# Changing a nanobody against a CENP-V/GFA domain protein

The target was a CENP-V/GFA domain-containing protein from Gammaproteobacteria, possibly a single domain of it: MKGQCHCGNVKLEIPEVTETGTSCNCSVCSRYGAIWGYFTKADVTLTIGDGGLSSYCYGDKSISFNFCKVCGGLTHYSSTTHGAGERLAVNYRMFGPDVLEQIRIRHFDGAATWKYLD

The starting binder was a 126-residue nanobody: QVQLVESGGGLVQAGDSLRLSCAASGRFFYVYDMGWFRQALGKEREFVAVISFNGGRTYYTDSVKGRFTISRDNAKNTVYLQMNSLKPEDTAVYYCARGAGPFGGPLVDPNDADYWGQGTQVTVSS

Predicted complex (target, then binder):
């Protein structure tokens, strides 16, 4: 299963779609409309073109959000602390609407209660 | 489709041991925190134990600490609950649960699970 940012500078390949994905309402995730699928780094093939990545750490800096430096697409995030180098979340928005139809989207209240609402 | 199937329940005497197993189908078992919850007759489902995706962290409800041990085998897609020194108060249906994510939080709230097993009955007679 292949996905990419709009300009193609960042490409992602996953072995298959996960059963569920996460929509978080926190300030970063809500602004990008991200839908997170959870993997390990071993599951995901990342190809980063000459344009490179931009990274953003927010709050306690436990998560590094990664963006295509050319088109600004939010492609994936990784842990900076617990599970660093092991875990990676892909943004399913990079895989298109047909892939999104295959997943059950769970709604996470990262802005307030730190719980799933559904 | 993810399915969780518990086994190993039964009727035992106070002070006995039981080992519960939960076999998971589907992919990506090794990405998710896994937990055990229980529900006694007429009560709400309550947290028992949780284990992180890589087995590196475990958490237990106070009433089972020192008696119960959660473990996992990611090669077999299986999570276990070793229950020692069983008490009549441990009588319940035991449920296996898979955490939904995000990374790092313990699975102690039922709403944070995205899949549940059918349950296995544990009955401890005095």

Residues are numbered sequentially along each chain, not by an antibody scheme. All structures and binding effects here were computed, and none was measured.

The site combined aromatic and charged target residues. The nanobody's CDR1 lay against P15, E16, Y38, F39 and D43, and CDR2 reached E86 and R87. CDR3 spread from E19, T20 and Y38 to R104, R106, K115 and Y116.

Each design was made from the baseline, the best sequence so far, and compared with it. Changes were carried forward only when a design became the new baseline.

## Design 1: R to K at position 27 and N to D at position 111

R27 in CDR1 formed a salt bridge with target E16, and N111 in CDR3 made a backbone hydrogen bond to target R106. Changing both was predicted to diminish binding. The complex could not be modelled reliably. Lysine's shorter reach or aspartate's added charge may have been responsible.

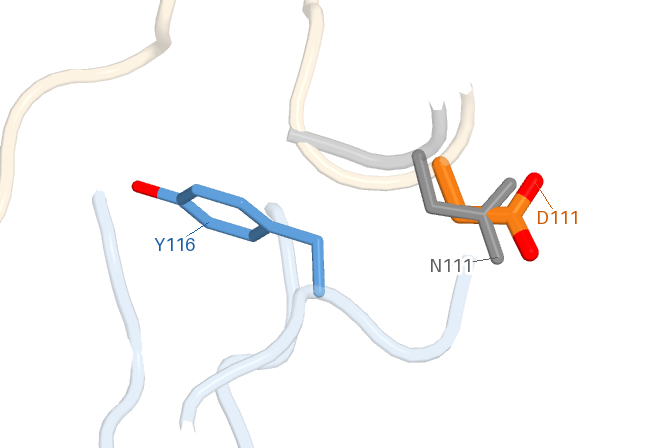
N to D at position 111 near target Y116, with the old side chain gray, the new one orange and target residues blue. Dashes in these pictures mark polar contacts in a single prediction; the text goes by what most predictions agree on, which may be fewer bonds.

## Design 2: D to A at position 33 and D to N at position 112

D33 in CDR1 grazed target R87, while D112 in CDR3 rested on target Y116 and hydrogen-bonded to its backbone. The predicted effect was negative, and the binding geometry became uncertain. Losing two acids may have weakened attraction to the site's basic residues.

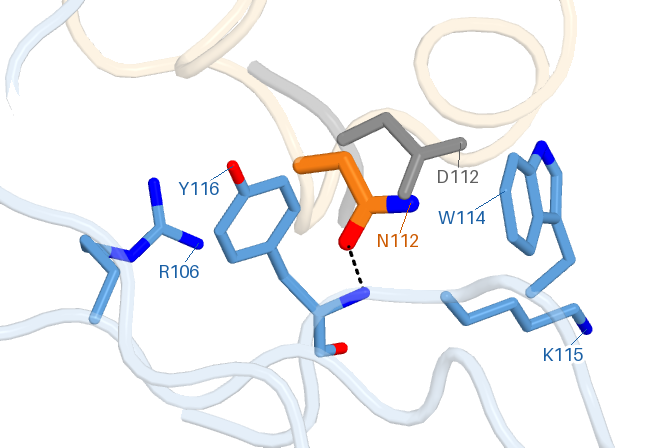
D to N at position 112, with target R106, W114, K115 and Y116.

## Design 3: V to E at position 31

V31 in CDR1 sat against the rings of target Y38 and F39. Glutamate was predicted to be strongly deleterious and gave no dependable model. Burying a charge against aromatic rings is costly, and nearby target D43 may have added repulsion.

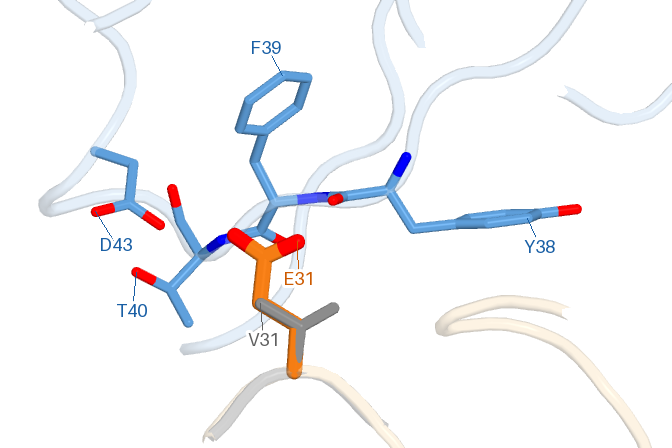
V to E at position 31, overlaid on the baseline pose, with target Y38, F39, T40 and D43.

## Design 4: G to A at position 101

G101 in CDR3 lay at the edge of contact with target Y38 and Y116. With alanine, the design was far inferior by the score, and its placement was unresolved. Perhaps even a methyl group was too large, or the loop needed a backbone conformation that favors glycine.

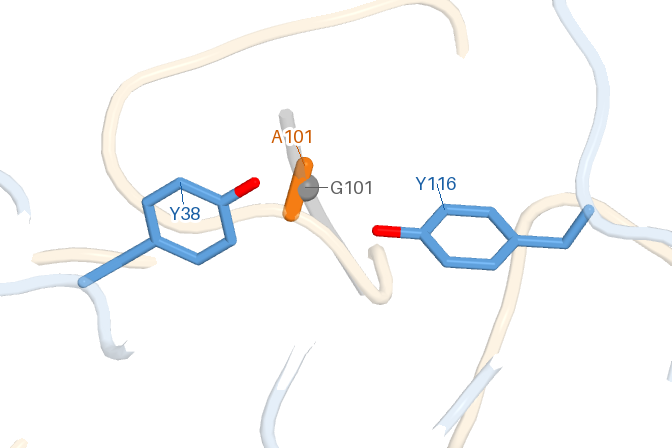
G to A at position 101, overlaid on the baseline pose, with target Y38 and Y116.

## Design 5: D to I at position 33 and N to D at position 111

D33 brushed target R87, and N111 had its backbone hydrogen bond to target R106. The modelled interface deteriorated sharply, leaving no trustworthy arrangement. Isoleucine may have suited the neighboring arginine poorly, although aspartate at 111 had also appeared in an earlier setback.

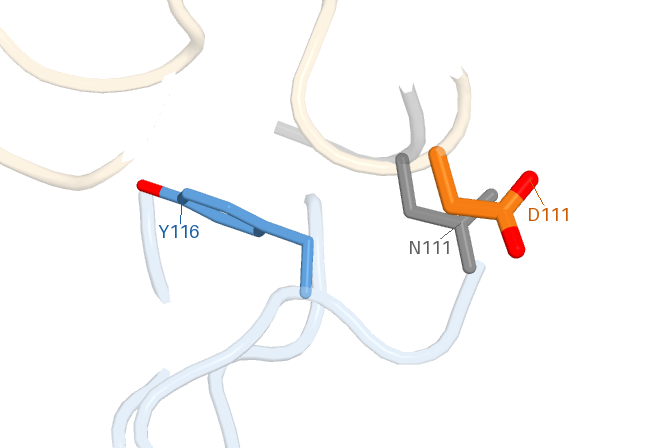
N to D at position 111, overlaid on the baseline pose, with target Y116.

## Design 6: F to Y at position 103

F103 in CDR3 nestled among target Y38, Y77, R87 and L88. Adding a hydroxyl was predicted to diminish binding, and the model did not settle on a clear orientation. These largely nonpolar surroundings may have offered the hydroxyl neither room nor a partner.

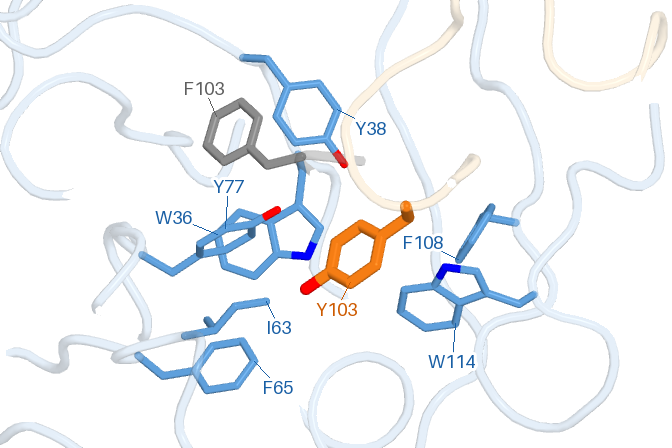
F to Y at position 103, overlaid on the baseline pose, with target residues including W36, Y38, Y77 and F108.

## Design 7: A to L at position 100 and D to M at position 112

Both A100 and D112 in CDR3 touched target Y116 and made hydrogen bonds with it. The predicted effect was strongly negative, with no credible complex to inspect. Leucine may have crowded the loop, and methionine could not make aspartate's side-chain hydrogen bond.

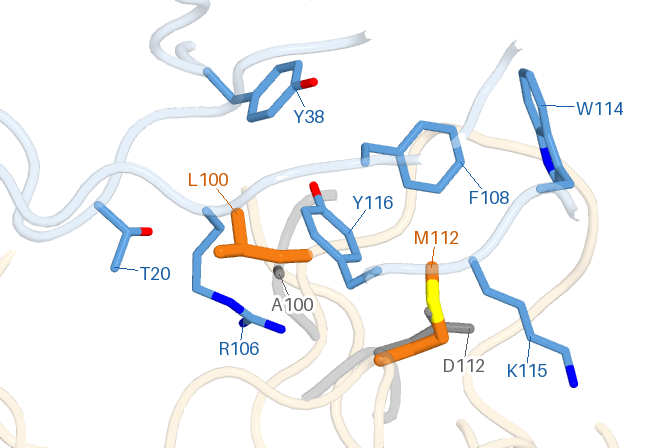
A to L at 100 and D to M at 112, overlaid on the baseline pose, with target residues including R106, F108 and Y116.

## Design 8: G to N at position 104 and D to W at position 112

G104 in CDR3 had no consistent target contact, whereas D112 lay on target Y116 and bonded to its backbone. The pair was predicted to boost binding greatly, and this design became the baseline.

N104 now met target W114, and W112 lay against target Y116 without the old hydrogen bond. Binder F53, A100 and N111 gained contact with target T40, R106 and Y116, respectively. Binder V2 lost target E19, and binder F28 lost target T18 and F39. Tryptophan's broad ring plausibly suited the tyrosine, but the gain could not be assigned to either change alone.

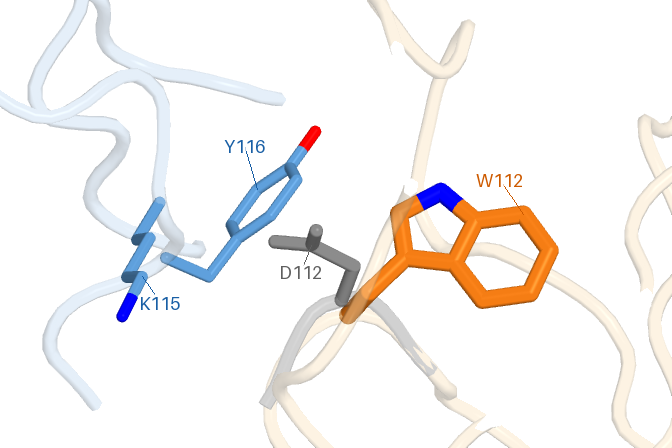
D to W at position 112, with target K115 and Y116.

## Design 9: F to L at position 53 and A to V at position 113

F53 in CDR2 covered target T40, E86 and R87, and A113 in CDR3 only skimmed target R106. The design was much inferior by the score and could not be positioned with confidence. Leucine may have covered less surface than the ring, or branched valine may have disturbed CDR3.

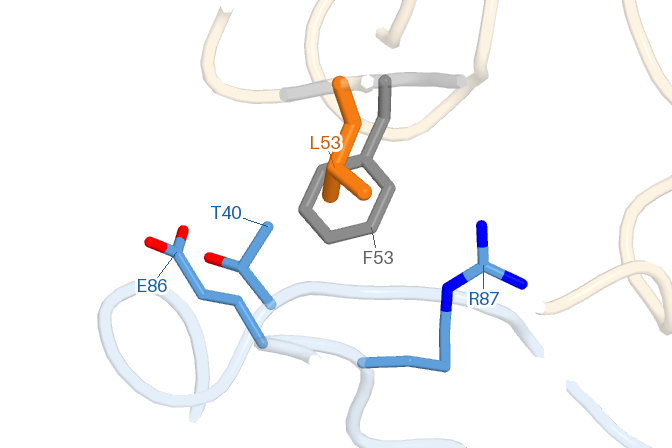
F to L at position 53, with target T40, E86 and R87.

## Design 10: Y to H at position 30 and V to Y at position 31

In CDR1, Y30 touched and hydrogen-bonded to target D43. V31 contacted target F39 and made a backbone hydrogen bond to target R87. The modelled interface improved, and both changes entered the baseline.

H30 preserved the interactions with D43, as suits a ring that can donate a hydrogen bond. Y31 kept valine's contacts and also reached D43, while binder R27 drew back from target E16. The added coverage may have helped, though neither change was tested separately.

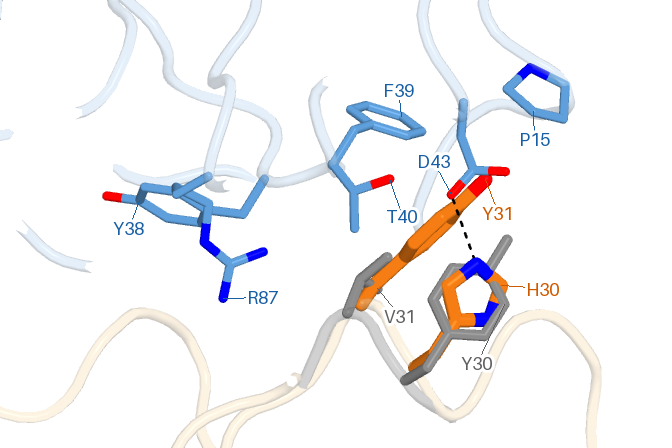
Y to H at 30 and V to Y at 31, with target P15, Y38, F39, T40, D43 and R87.

## Design 11: P to W at position 102 and W to L at position 112

In CDR3, P102 leaned on target Y38 and W112 on target Y116. Replacing them was predicted to be highly deleterious, and no reliable structure emerged. The loop lost both a rigid proline and the aromatic partner of Y116, and either could have mattered.

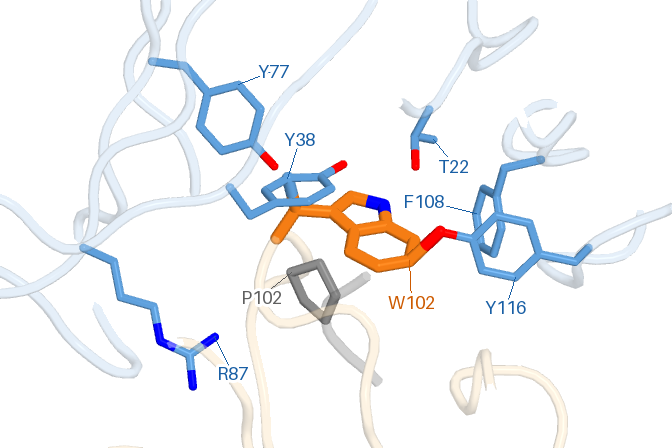
P to W at position 102, with target T22, Y38, Y77, R87, F108 and Y116.

## Design 12: N to S at position 104

N104 in CDR3 rested against target W114. Serine was predicted to be neutral, so asparagine stayed. The smaller residue made only glancing contact with target F108 and W114, suggesting that asparagine's particular contact contributed little.

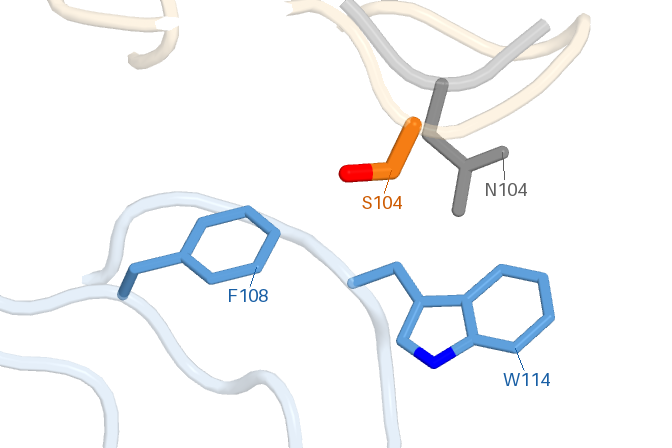
N to S at position 104, with target F108 and W114.

## Design 13: R to Q at position 27 and A to R at position 113

R27 was by now only loosely in touch with target E16, as was A113 with target R106. The modelled interface deteriorated severely and its geometry was in doubt. The changes removed a positive charge near an acid and added one near an arginine, both plausibly unfavorable.

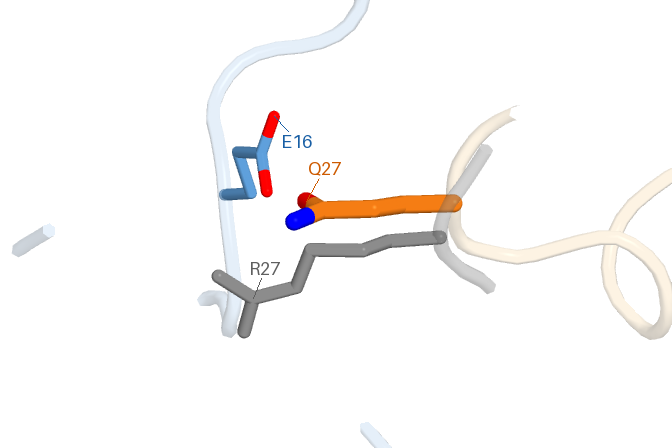
R to Q at position 27, with target E16.

## Design 14: F to Q at position 53

F53 lay across target T40, E86 and R87. Glutamine was predicted to diminish binding greatly. It lost T40 and scarcely reached the other two, and a new hydrogen bond from binder Y115 to target E19 did not compensate. Together with the leucine design, this suggested a need for a broad, flat ring, which can cover the nonpolar stems of charged side chains.

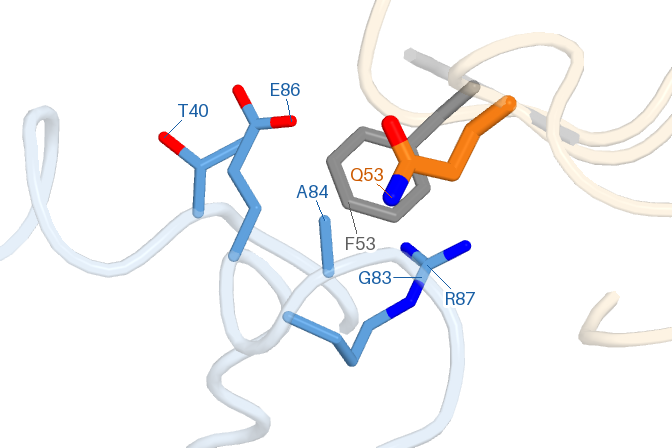
F to Q at position 53, with target T40, G83, A84, E86 and R87.

## Design 15: Y to I at position 31

Y31 touched target F39 and D43, and its backbone bonded to target R87. The isoleucine design was superior by the score and became the baseline. I31 retained F39 and the backbone bond but gave up D43. That contact was apparently dispensable, and a compact hydrophobic side chain may have fitted F39 better.

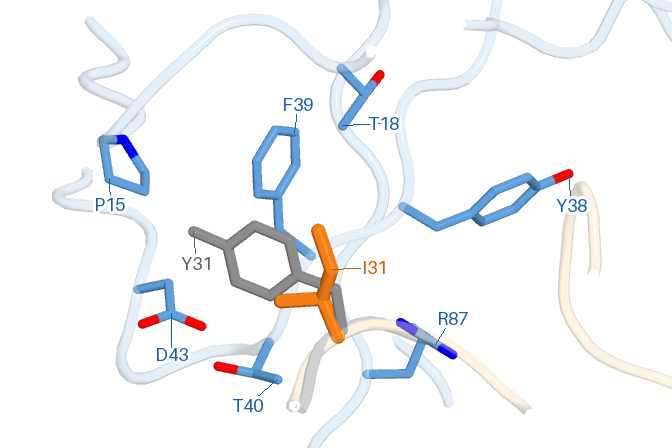
Y to I at position 31, with target residues including Y38, F39, D43 and R87.

## Design 16: R to T at position 27 and I to Y at position 31

R27 formed a salt bridge with target E16, while I31 contacted target F39 and had the backbone bond to target R87. The predicted effect was negative. T27 made a hydrogen bond in place of the salt bridge, and Y31 added contacts with target T40 and D43. The lost charge pair may have cost something, but restoring tyrosine could also explain the decline.

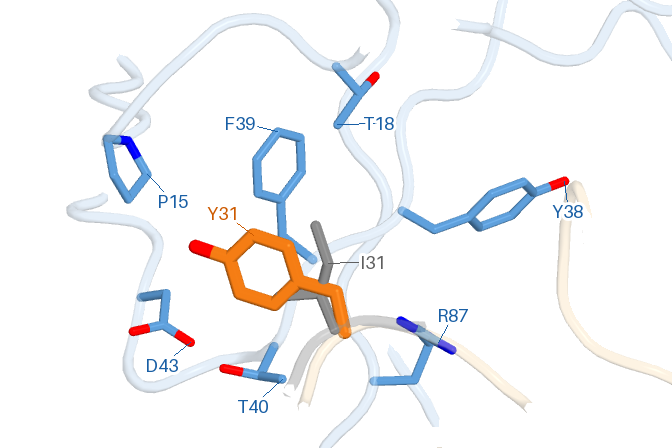
I to Y at position 31, with target residues including F39, T40, D43 and R87.

## Design 17: I to Y at position 31 and L to R at position 107

I31 had the same partners, target F39 and R87, and L107 in CDR3 lay on target W114. The combination was predicted to be neutral and was not kept. Y31 again reached target D43, and R107 maintained contact with W114. Arginine, which can lie flat on an aromatic ring, may have offset the tyrosine, but the contacts did not settle this.

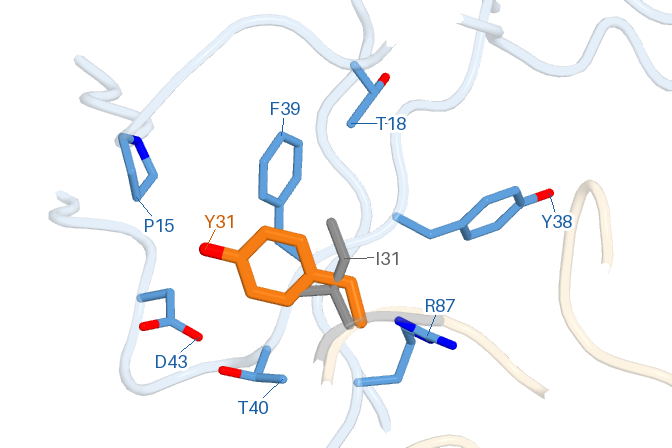
I to Y at position 31, with target residues including Y38, F39, D43 and R87.

## Design 18: N to M at position 111

N111 made a backbone hydrogen bond to target R106, touched target Y116 and bonded to that tyrosine's backbone. Methionine left predicted binding essentially unchanged, and asparagine remained. M111 kept the R106 bond and Y116 contact, lost the bond to Y116 and reached target D118. Added surface may have balanced the lost hydrogen bond.

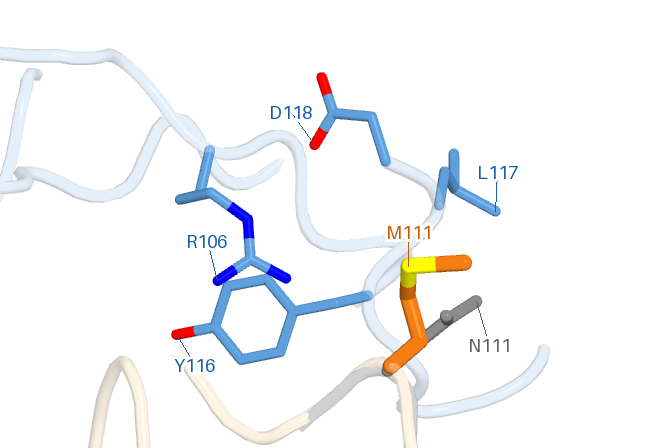
N to M at position 111, with target R106, Y116, L117 and D118.

## The resulting nanobody and what the target favors

The best design overall was design 15: QVQLVESGGGLVQAGDSLRLSCAASGRFFHIYDMGWFRQALGKEREFVAVISFNGGRTYYTDSVKGRFTISRDNAKNTVYLQMNSLKPEDTAVYYCARGAGPFNGPLVDPNWADYWGQGTQVTVSS

It carried H30, I31, N104 and W112. It was far superior to the start by the score, and its interface was modelled with confidence.

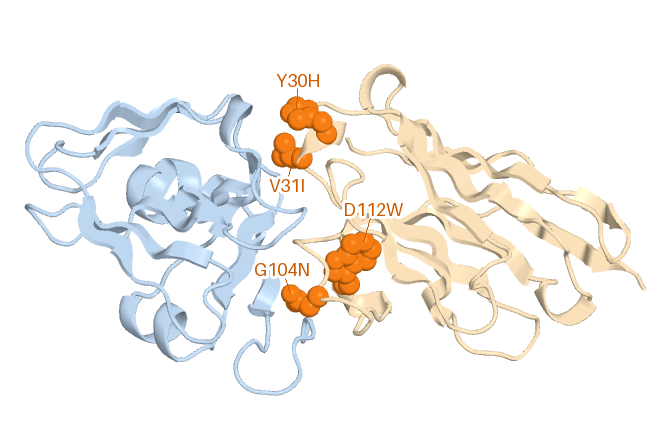
The final complex, with the target pale blue, the binder pale orange and side chains that differ from the start as orange spheres.

The predictions favor an aromatic ring at binder position 53, over target T40, E86 and R87, and a hydrophobic residue, preferably isoleucine, at 31 against target F39. They also favor tryptophan at 112 against target Y116 and a hydrogen-bond donor at 30 for target D43, although both were introduced alongside other changes.

Complementary charges completed the modelled interface. Binder R27 and R98 paired with target E16 and E19, binder D33 with target R87, and binder D114 with target R104 and R106. Their individual contributions were not isolated.

In CDR3, the predictions favor keeping G101 and F103 and, less certainly, A100, P102 and A113. Serine at 104 and methionine at 111 were tolerated. They argue against an acid at 31, glutamine at 53, alanine at 101 and tyrosine at 103, and suggest caution with aspartate at 111.